# Side-chain recognition of a Thermoprotei SWIM-type domain-containing protein

The target is a SWIM-type domain-containing protein from a Thermoprotei archaeon.

Target sequence: MTNIISLSKRKRLRKAARMLIKDKIPFEVLSEIGISNDELWLLFDAIDYLKEKFPNKSASWYERSVYRFITKSVRKVGKNKWIVRGLRELDDYYDSYTVIFNEHKKKYYCDCFYTLYGQVRQRRVCSHIGSVIIYNQYEKQLKVIKE

Starting minibinder sequence: MKIYDLLKELSKKYKPLAVGQYSKNKKTKKYRVVFKVSEDRYLVVRFYKNGGDYLYSIFNIKNEKKLKLLLKMFEDSGYKIVVVDSEELLKIVK

The two are predicted to dock like this:
């Protein structure tokens, strides 16, 4: 089942994610991302949104969130439910993760395992959630433009 | 064509309505510009001012309701929205 992205392609996409969070256009790999020039700007706006909502996250956290998006790892499976593919290069243990949005609490939850301390994962917003937020903002803008 | 010249030409054809300027990092000059094309059509331009020749994005928004949604999304993304005319637009982006 696993389609393994080559080491060379993974390195280029990681560099692209680092460029994107710094507002740099990764011209050399746009075709590999599968995003047109116009769609690239939807991604920039989605990244800006993520930074506005989570301004205290590390550059690595933003990079991982973007990398999950540009590798097509996020799939919507319900109104408030997404599946995020596990990526070994990001130290994921499972093949997939479920992210849900609770409309009453206005919060995202991911089914990442508890650490030994239990409470730590419940308080953290993981990059699986970060990638779903990018996905949602990107898709919301696309709908406004196309529809 | 340079982004300033594009905006100047668009200002001759269409009425500018608003400029969004990214407010979180003054080194990065990121802009969102809105023109009114017709009664139910708006043109939105996204661009950077810094960092060499640029890609920019131009797209249409169908109506005022959708435009207001988009402008709210820009504000949620850290842009400060200012209502402008042609002279004000060109001064801001110059």
């Amino acid at each position: 089942m696993t389609n393994i992205i080559s080491l060379s392609k993974r390195k280029r996409l990681r560099k692209a994610a680092r460029m994107l969070i710094k507002d740099k256009i990764p011209f050399e790999v746009l075709s590999e991302i599968g995003i047109s020039n116009d769609e690239l700007w939807l991604l920039f706006d989605a990244i800006d949104y993520l930074k506005e909502k989570f301004p205290n996250k590390s550059a690595s956290w933003y990079e991982r969130s973007v990398y999950r998006f540009i590798t097509k790892s996020v799939r919507k499976v319900g109104k408030n439910k997404w599946i995020v593919r596990g990526l070994r290069e990001l130290d994921d243990y499972y093949d997939s993760y479920t992210v849900i949005f609770n409309e009453h609490k206005k919060k995202y939850y991911c089914d990442c395992f508890y650490t030994l301390y239990g409470q730590v994962r419940q308080r953290r917003v993981c990059s699986h959630i970060g990638s779903v937020i990018i996905y949602n903002q990107y898709e919301k803008q696309l709908k406004v433009i196309k529809e | 064509m340079k982004i300033y010249d594009l905006l100047k030409e668009l200002s001759k054809k269409y009425k500018p309505l608003a400029v969004g300027q990214y407010s979180k990092n003054k080194k990065t000059k990121k802009y969102r510009v809105v023109f009114k094309v017709s009664e139910d059509r708006y043109l939105v331009v996204r661009f950077y001012k810094n960092g060499g020749d640029y890609l920019y994005s131009i797209f249409n928004i169908k109506n005022e309701k959708k435009l207001k949604l988009l402008l709210k999304m820009f504000e949620d993304s850290g842009y400060k929205i200012v209502v402008v005319d042609s002279e004000e637009l060109l001064k801001i982006v110059k």

All structures and binding outcomes described here are computed predictions, not measurements.

## The acidic patch and the C-terminal helix

The first mutant, K30I, replaces a binder strand lysine that forms salt bridges with target Asp23 and Asp48. It ranks worse than the starting design, which remains the template, the best design so far. Isoleucine only grazes Asp23, and the loss of charge pairing probably explains the decline.

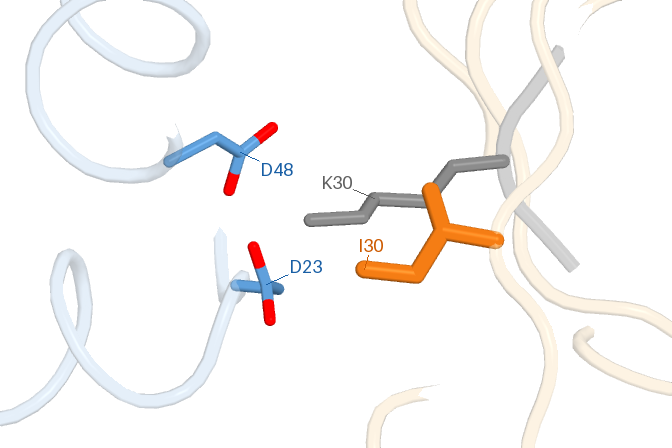
K30I beside target Asp23 and Asp48, with the old side chain gray, the new one orange and target residues blue. These views use one predicted model apiece and draw its polar contacts as dashes; the description keeps to bonds found in a majority of the models.

M73L alters a methionine in the binder's second helix that rests against target Lys140 and Gln141. The substitution is predicted to be harmless but no improvement, and is not kept. Leucine reaches the same partners, suggesting that either nonpolar side chain can cover them.

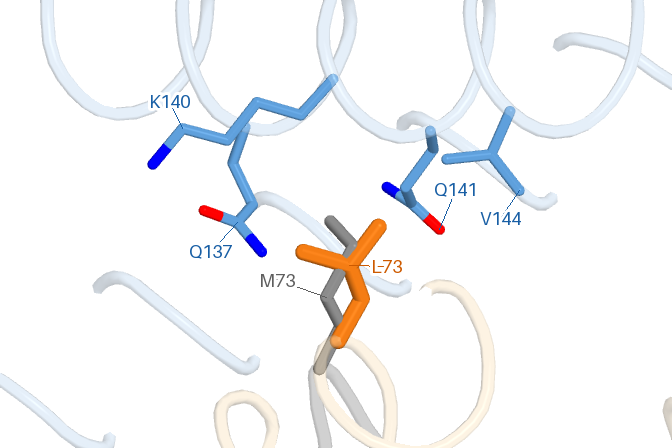
M73L with target Gln137, Lys140, Gln141 and Val144.

In the same helix, K66A shortens a lysine that brushes target Lys143, Val144 and Glu147. Predicted affinity falls, and the template stands. Alanine retains only a faint contact with Val144. Lysine's reach or charge may matter, though such light contacts explain little.

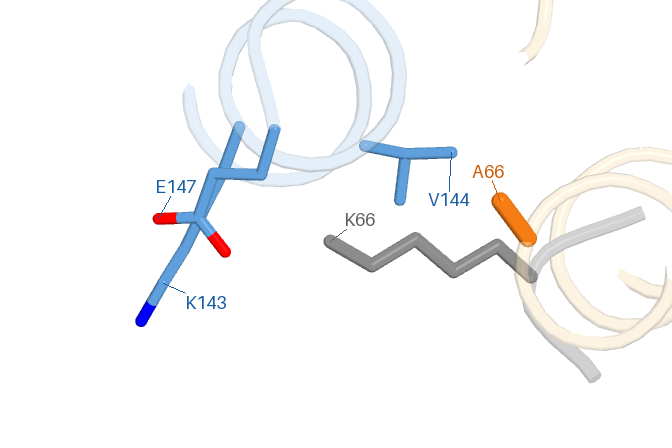
K66A near target Lys143, Val144 and Glu147.

K30A cuts the binder's partner for target Asp23 and Asp48 down to a methyl group. This mutant ranks far worse. Alanine makes no lasting contact with the target, and binder Tyr22 and Lys24 lose their hold on target Asp48 and Glu52. Removing both charge and bulk seems to loosen the surrounding interface.

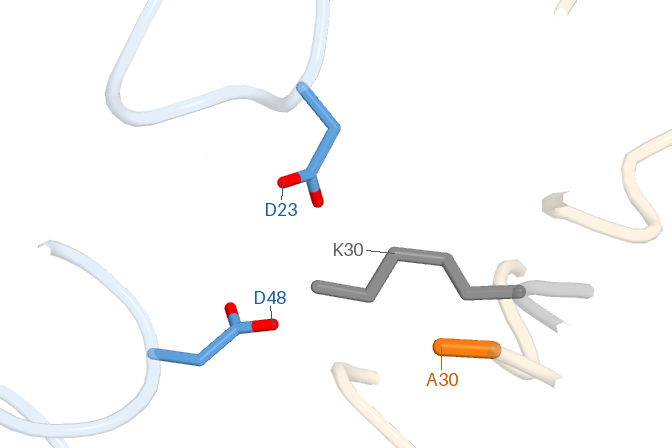
K30A with target Asp23 and Asp48.

K30E reverses the charge facing those same aspartates. By the model, the mutant is much less likely to bind, and it cannot be placed reliably on the target. Repulsion between carboxylates is a plausible cause, consistent with a need for positive charge here.

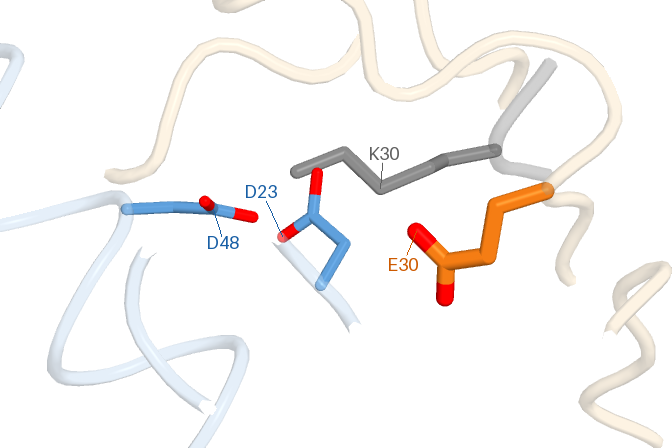
K30E alongside target Asp23 and Asp48.

R32S+R46D replaces binder strand arginines that each pair with target Asp45. Arg46 also lies against target Trp41 and hydrogen-bonds to its backbone and to Gln141. Predicted affinity falls sharply, so the starting design stays. No dependable binding arrangement emerges. Trading positive charge for negative beside Asp45 is probably unfavorable, but the substitutions cannot be judged separately.

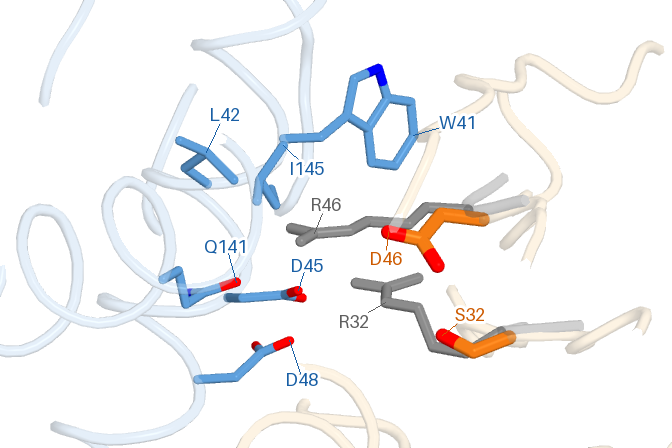
R32S+R46D laid onto the earlier design's pose, with target Trp41, Leu42, Asp45, Asp48, Gln141 and Ile145.

## Around target Tyr49

S77A removes the hydroxyl from a binder helix serine nestled against target Asp48 and Tyr49. The mutant ranks better and becomes the template. Alanine keeps the same neighbors, so the contacts do not explain the gain. It may help by favoring the helix, or by avoiding burial of a hydroxyl with no good partner.

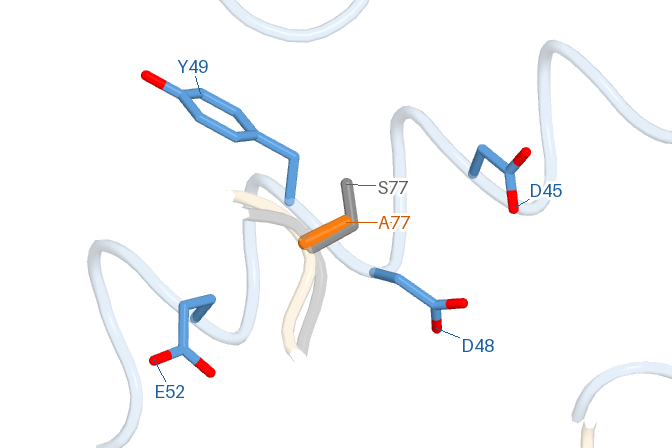
S77A among target Asp45, Asp48, Tyr49 and Glu52.

Next door, D76Y puts an aromatic ring in place of a binder aspartate that touches target Tyr49. This is expected to hurt greatly and is dropped. Tyrosine still meets Tyr49 but gains no new partner, while binder Arg46 loses its hydrogen bond to the target's Trp41 backbone. The larger side chain may unsettle the fit.

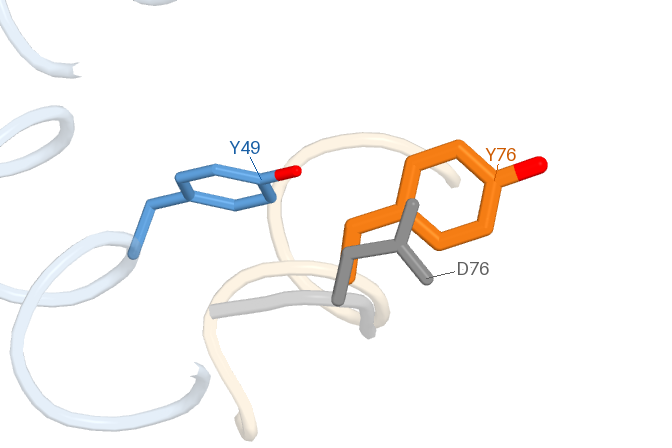
D76Y next to target Tyr49.

## The edges of the interface

K24S changes a binder loop lysine that, in the current template, hydrogen-bonds to the backbone of target Lys51. Predicted affinity is essentially unchanged, and lysine stays. Serine bonds to target Glu52 instead, so one polar contact apparently substitutes for another.

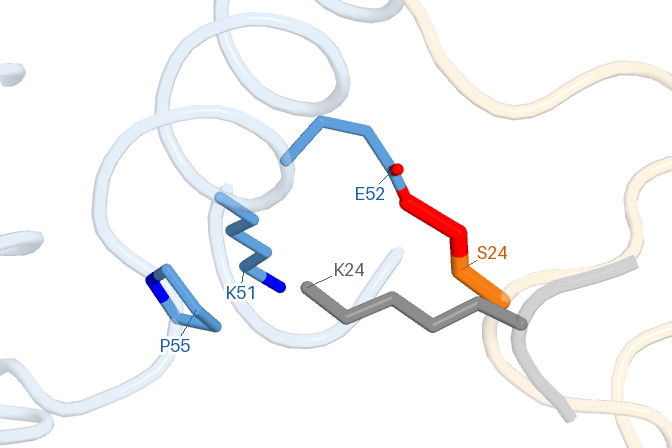
K24S with target Lys51, Glu52 and Pro55.

K24P+F59L replaces that lysine together with a binder strand phenylalanine lying against target Ile145. The pair ranks far worse and is discarded. Proline scarcely reaches target Asp23, and although leucine still meets Ile145, binder Ile61 no longer does. A constrained loop or a smaller hydrophobic side chain could be responsible, and this mutant cannot distinguish them.

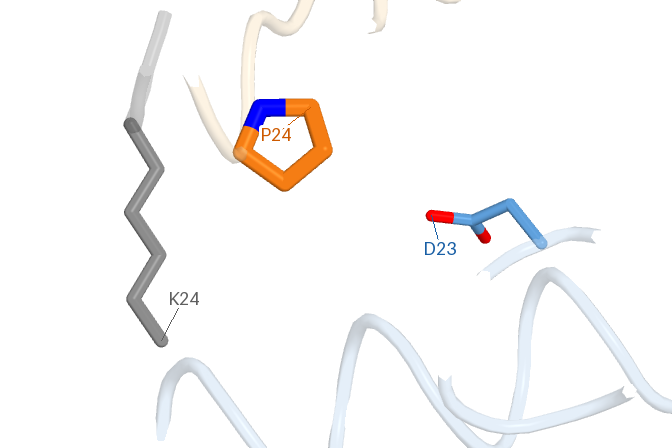
K24P near target Asp23, with the old binder laid onto the new pose.

K66H revisits a binder lysine that now leans on target Val144 and Glu147 and hydrogen-bonds to the latter's backbone. The substitution is predicted to be very harmful, and the template is retained. Histidine has no persistent target contact. Together with the alanine result, this suggests that reaching the target's C-terminus takes a long, flexible, positive side chain.

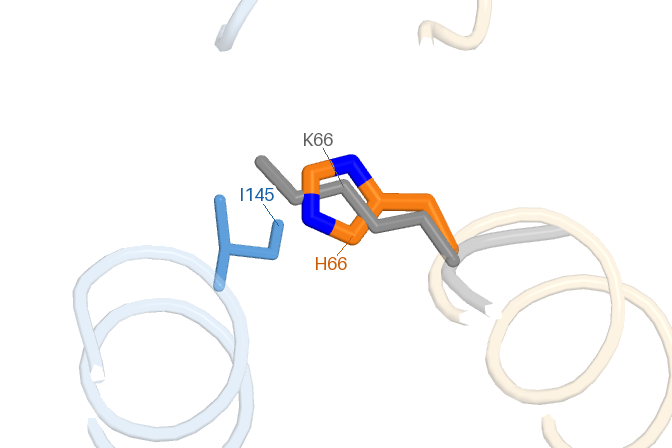
K66H with target Ile145, the old binder laid onto the new pose.

## Around target Trp41 and Asp45

S57G removes a binder strand side chain that sits against target Asp38 and Trp41. Predicted affinity rises, and this mutant becomes the template, carrying S77A with it. Glycine hardly touches either residue, but nearby binder Phe59 gains contact with target Asp38, Trp41 and Leu42. The vacated space probably lets the ring settle onto the target helix, outweighing the lost contacts of binder Arg46 with the Trp41 backbone and binder Ile61 with Ile145.

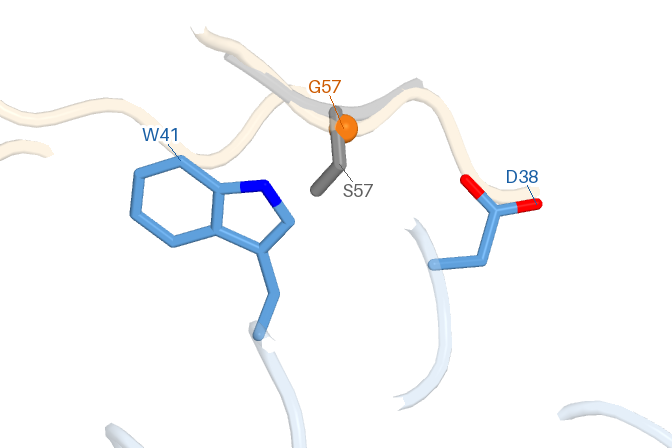
S57G beside target Asp38 and Trp41.

F74N+Y79F changes a binder helix phenylalanine resting on target Asp45 and a loop tyrosine that hydrogen-bonds to target Asp48. The model finds this mutant far less likely to bind, and it is set aside. Both new side chains merely skim those partners. The loss of aromatic packing, of the hydroxyl, or of both may be the cause.

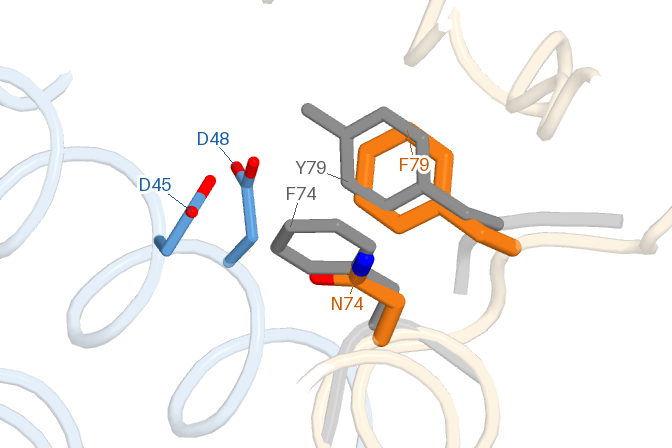
F74N+Y79F with target Asp45 and Asp48.

## The rim at target Asp48 and Glu52

Y22R+Y48L replaces two binder strand tyrosines. Tyr22 touches target Asp48, while Tyr48 lies against target Asp23, Trp41 and Phe44. The combination is expected to help and becomes the template. Arginine adds salt bridges to Asp48 and Glu52, and leucine keeps the contacts with the aromatic residues while leaving Asp23. Both seem chemically well matched to their surroundings, but neither can be credited alone.

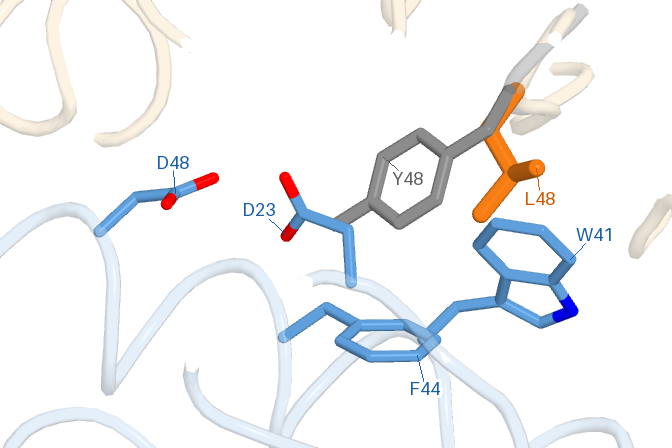
Y48L with target Asp23, Trp41, Phe44 and Asp48.

R22K exchanges the binder's new partner for target Asp48 and Glu52 for another basic residue. It ranks about the same, so arginine is kept. Lysine preserves the salt bridges, suggesting that charge matters more here than the shape of the group carrying it.

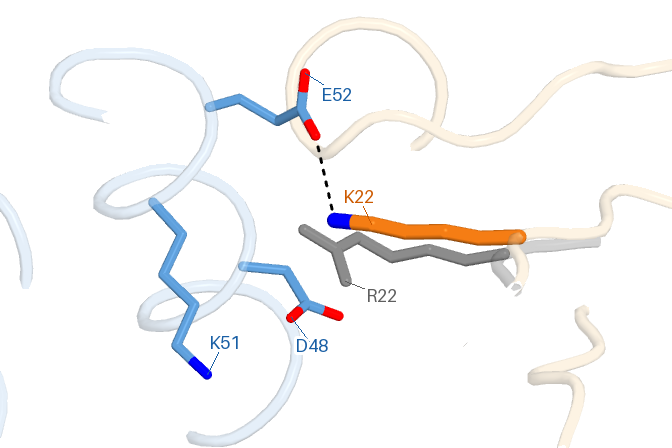
R22K near target Asp48, Lys51 and Glu52.

## The contact with target Lys140 and Gln141

M73L is tested again on this template, where binder Met73 still lies against target Lys140 and Gln141. Predicted affinity again holds steady, and methionine stays. Leucine covers the same residues, so the tolerance appears to survive the changes elsewhere.

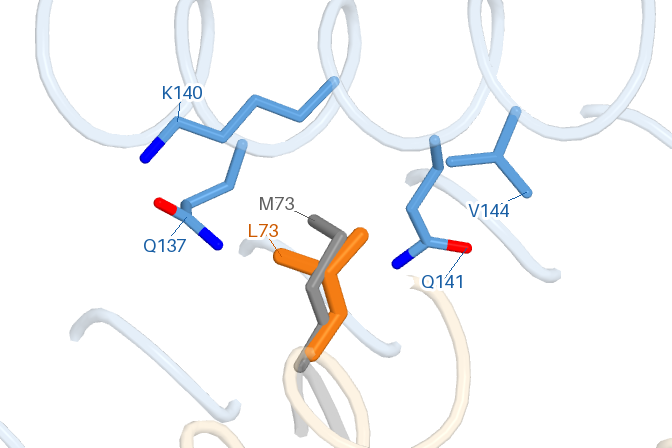
M73L beside target Gln137, Lys140, Gln141 and Val144.

## What the target asks of a binder

The best design overall carries Y22R+Y48L+S57G+S77A. It ranks far better than the starting design, and its interface is modelled with confidence.

Final minibinder sequence: MKIYDLLKELSKKYKPLAVGQRSKNKKTKKYRVVFKVSEDRYLVVRFLKNGGDYLYGIFNIKNEKKLKLLLKMFEDAGYKIVVVDSEELLKIVK

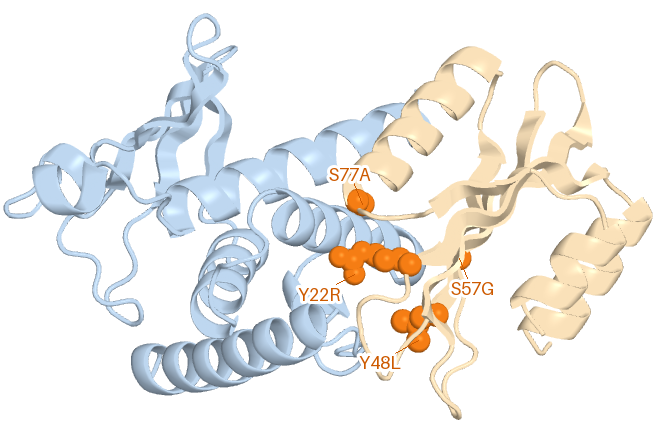
The whole final complex, with the target pale blue, the binder pale orange and side chains that differ from the start as orange spheres.

The predictions favor positive charge facing the target's acidic patch. Binder Lys30, between Asp23 and Asp48, is the clearest case. Arg32 and Arg46 serve Asp45, though they are tested only together, and either arginine or lysine at binder position 22 pairs with Asp48 and Glu52. Lysine is also preferred at position 66, near the target's C-terminus.

Beside these charges, the favored design covers target Trp41, Phe44, Leu42 and Ile145 with binder Leu48 and Phe59. Small residues suit the close approaches: glycine at binder position 57 against Trp41, and alanine at 77 against Asp48 and Tyr49. Position 73 accepts methionine or leucine, and position 24 lysine or serine.

The predictions argue against neutral or acidic replacements for binder Lys30, alanine or histidine at 66, and tyrosine at 76. They also disfavor R32S+R46D, K24P+F59L and F74N+Y79F as pairs, so the cautious choice is to keep the original residues at those positions.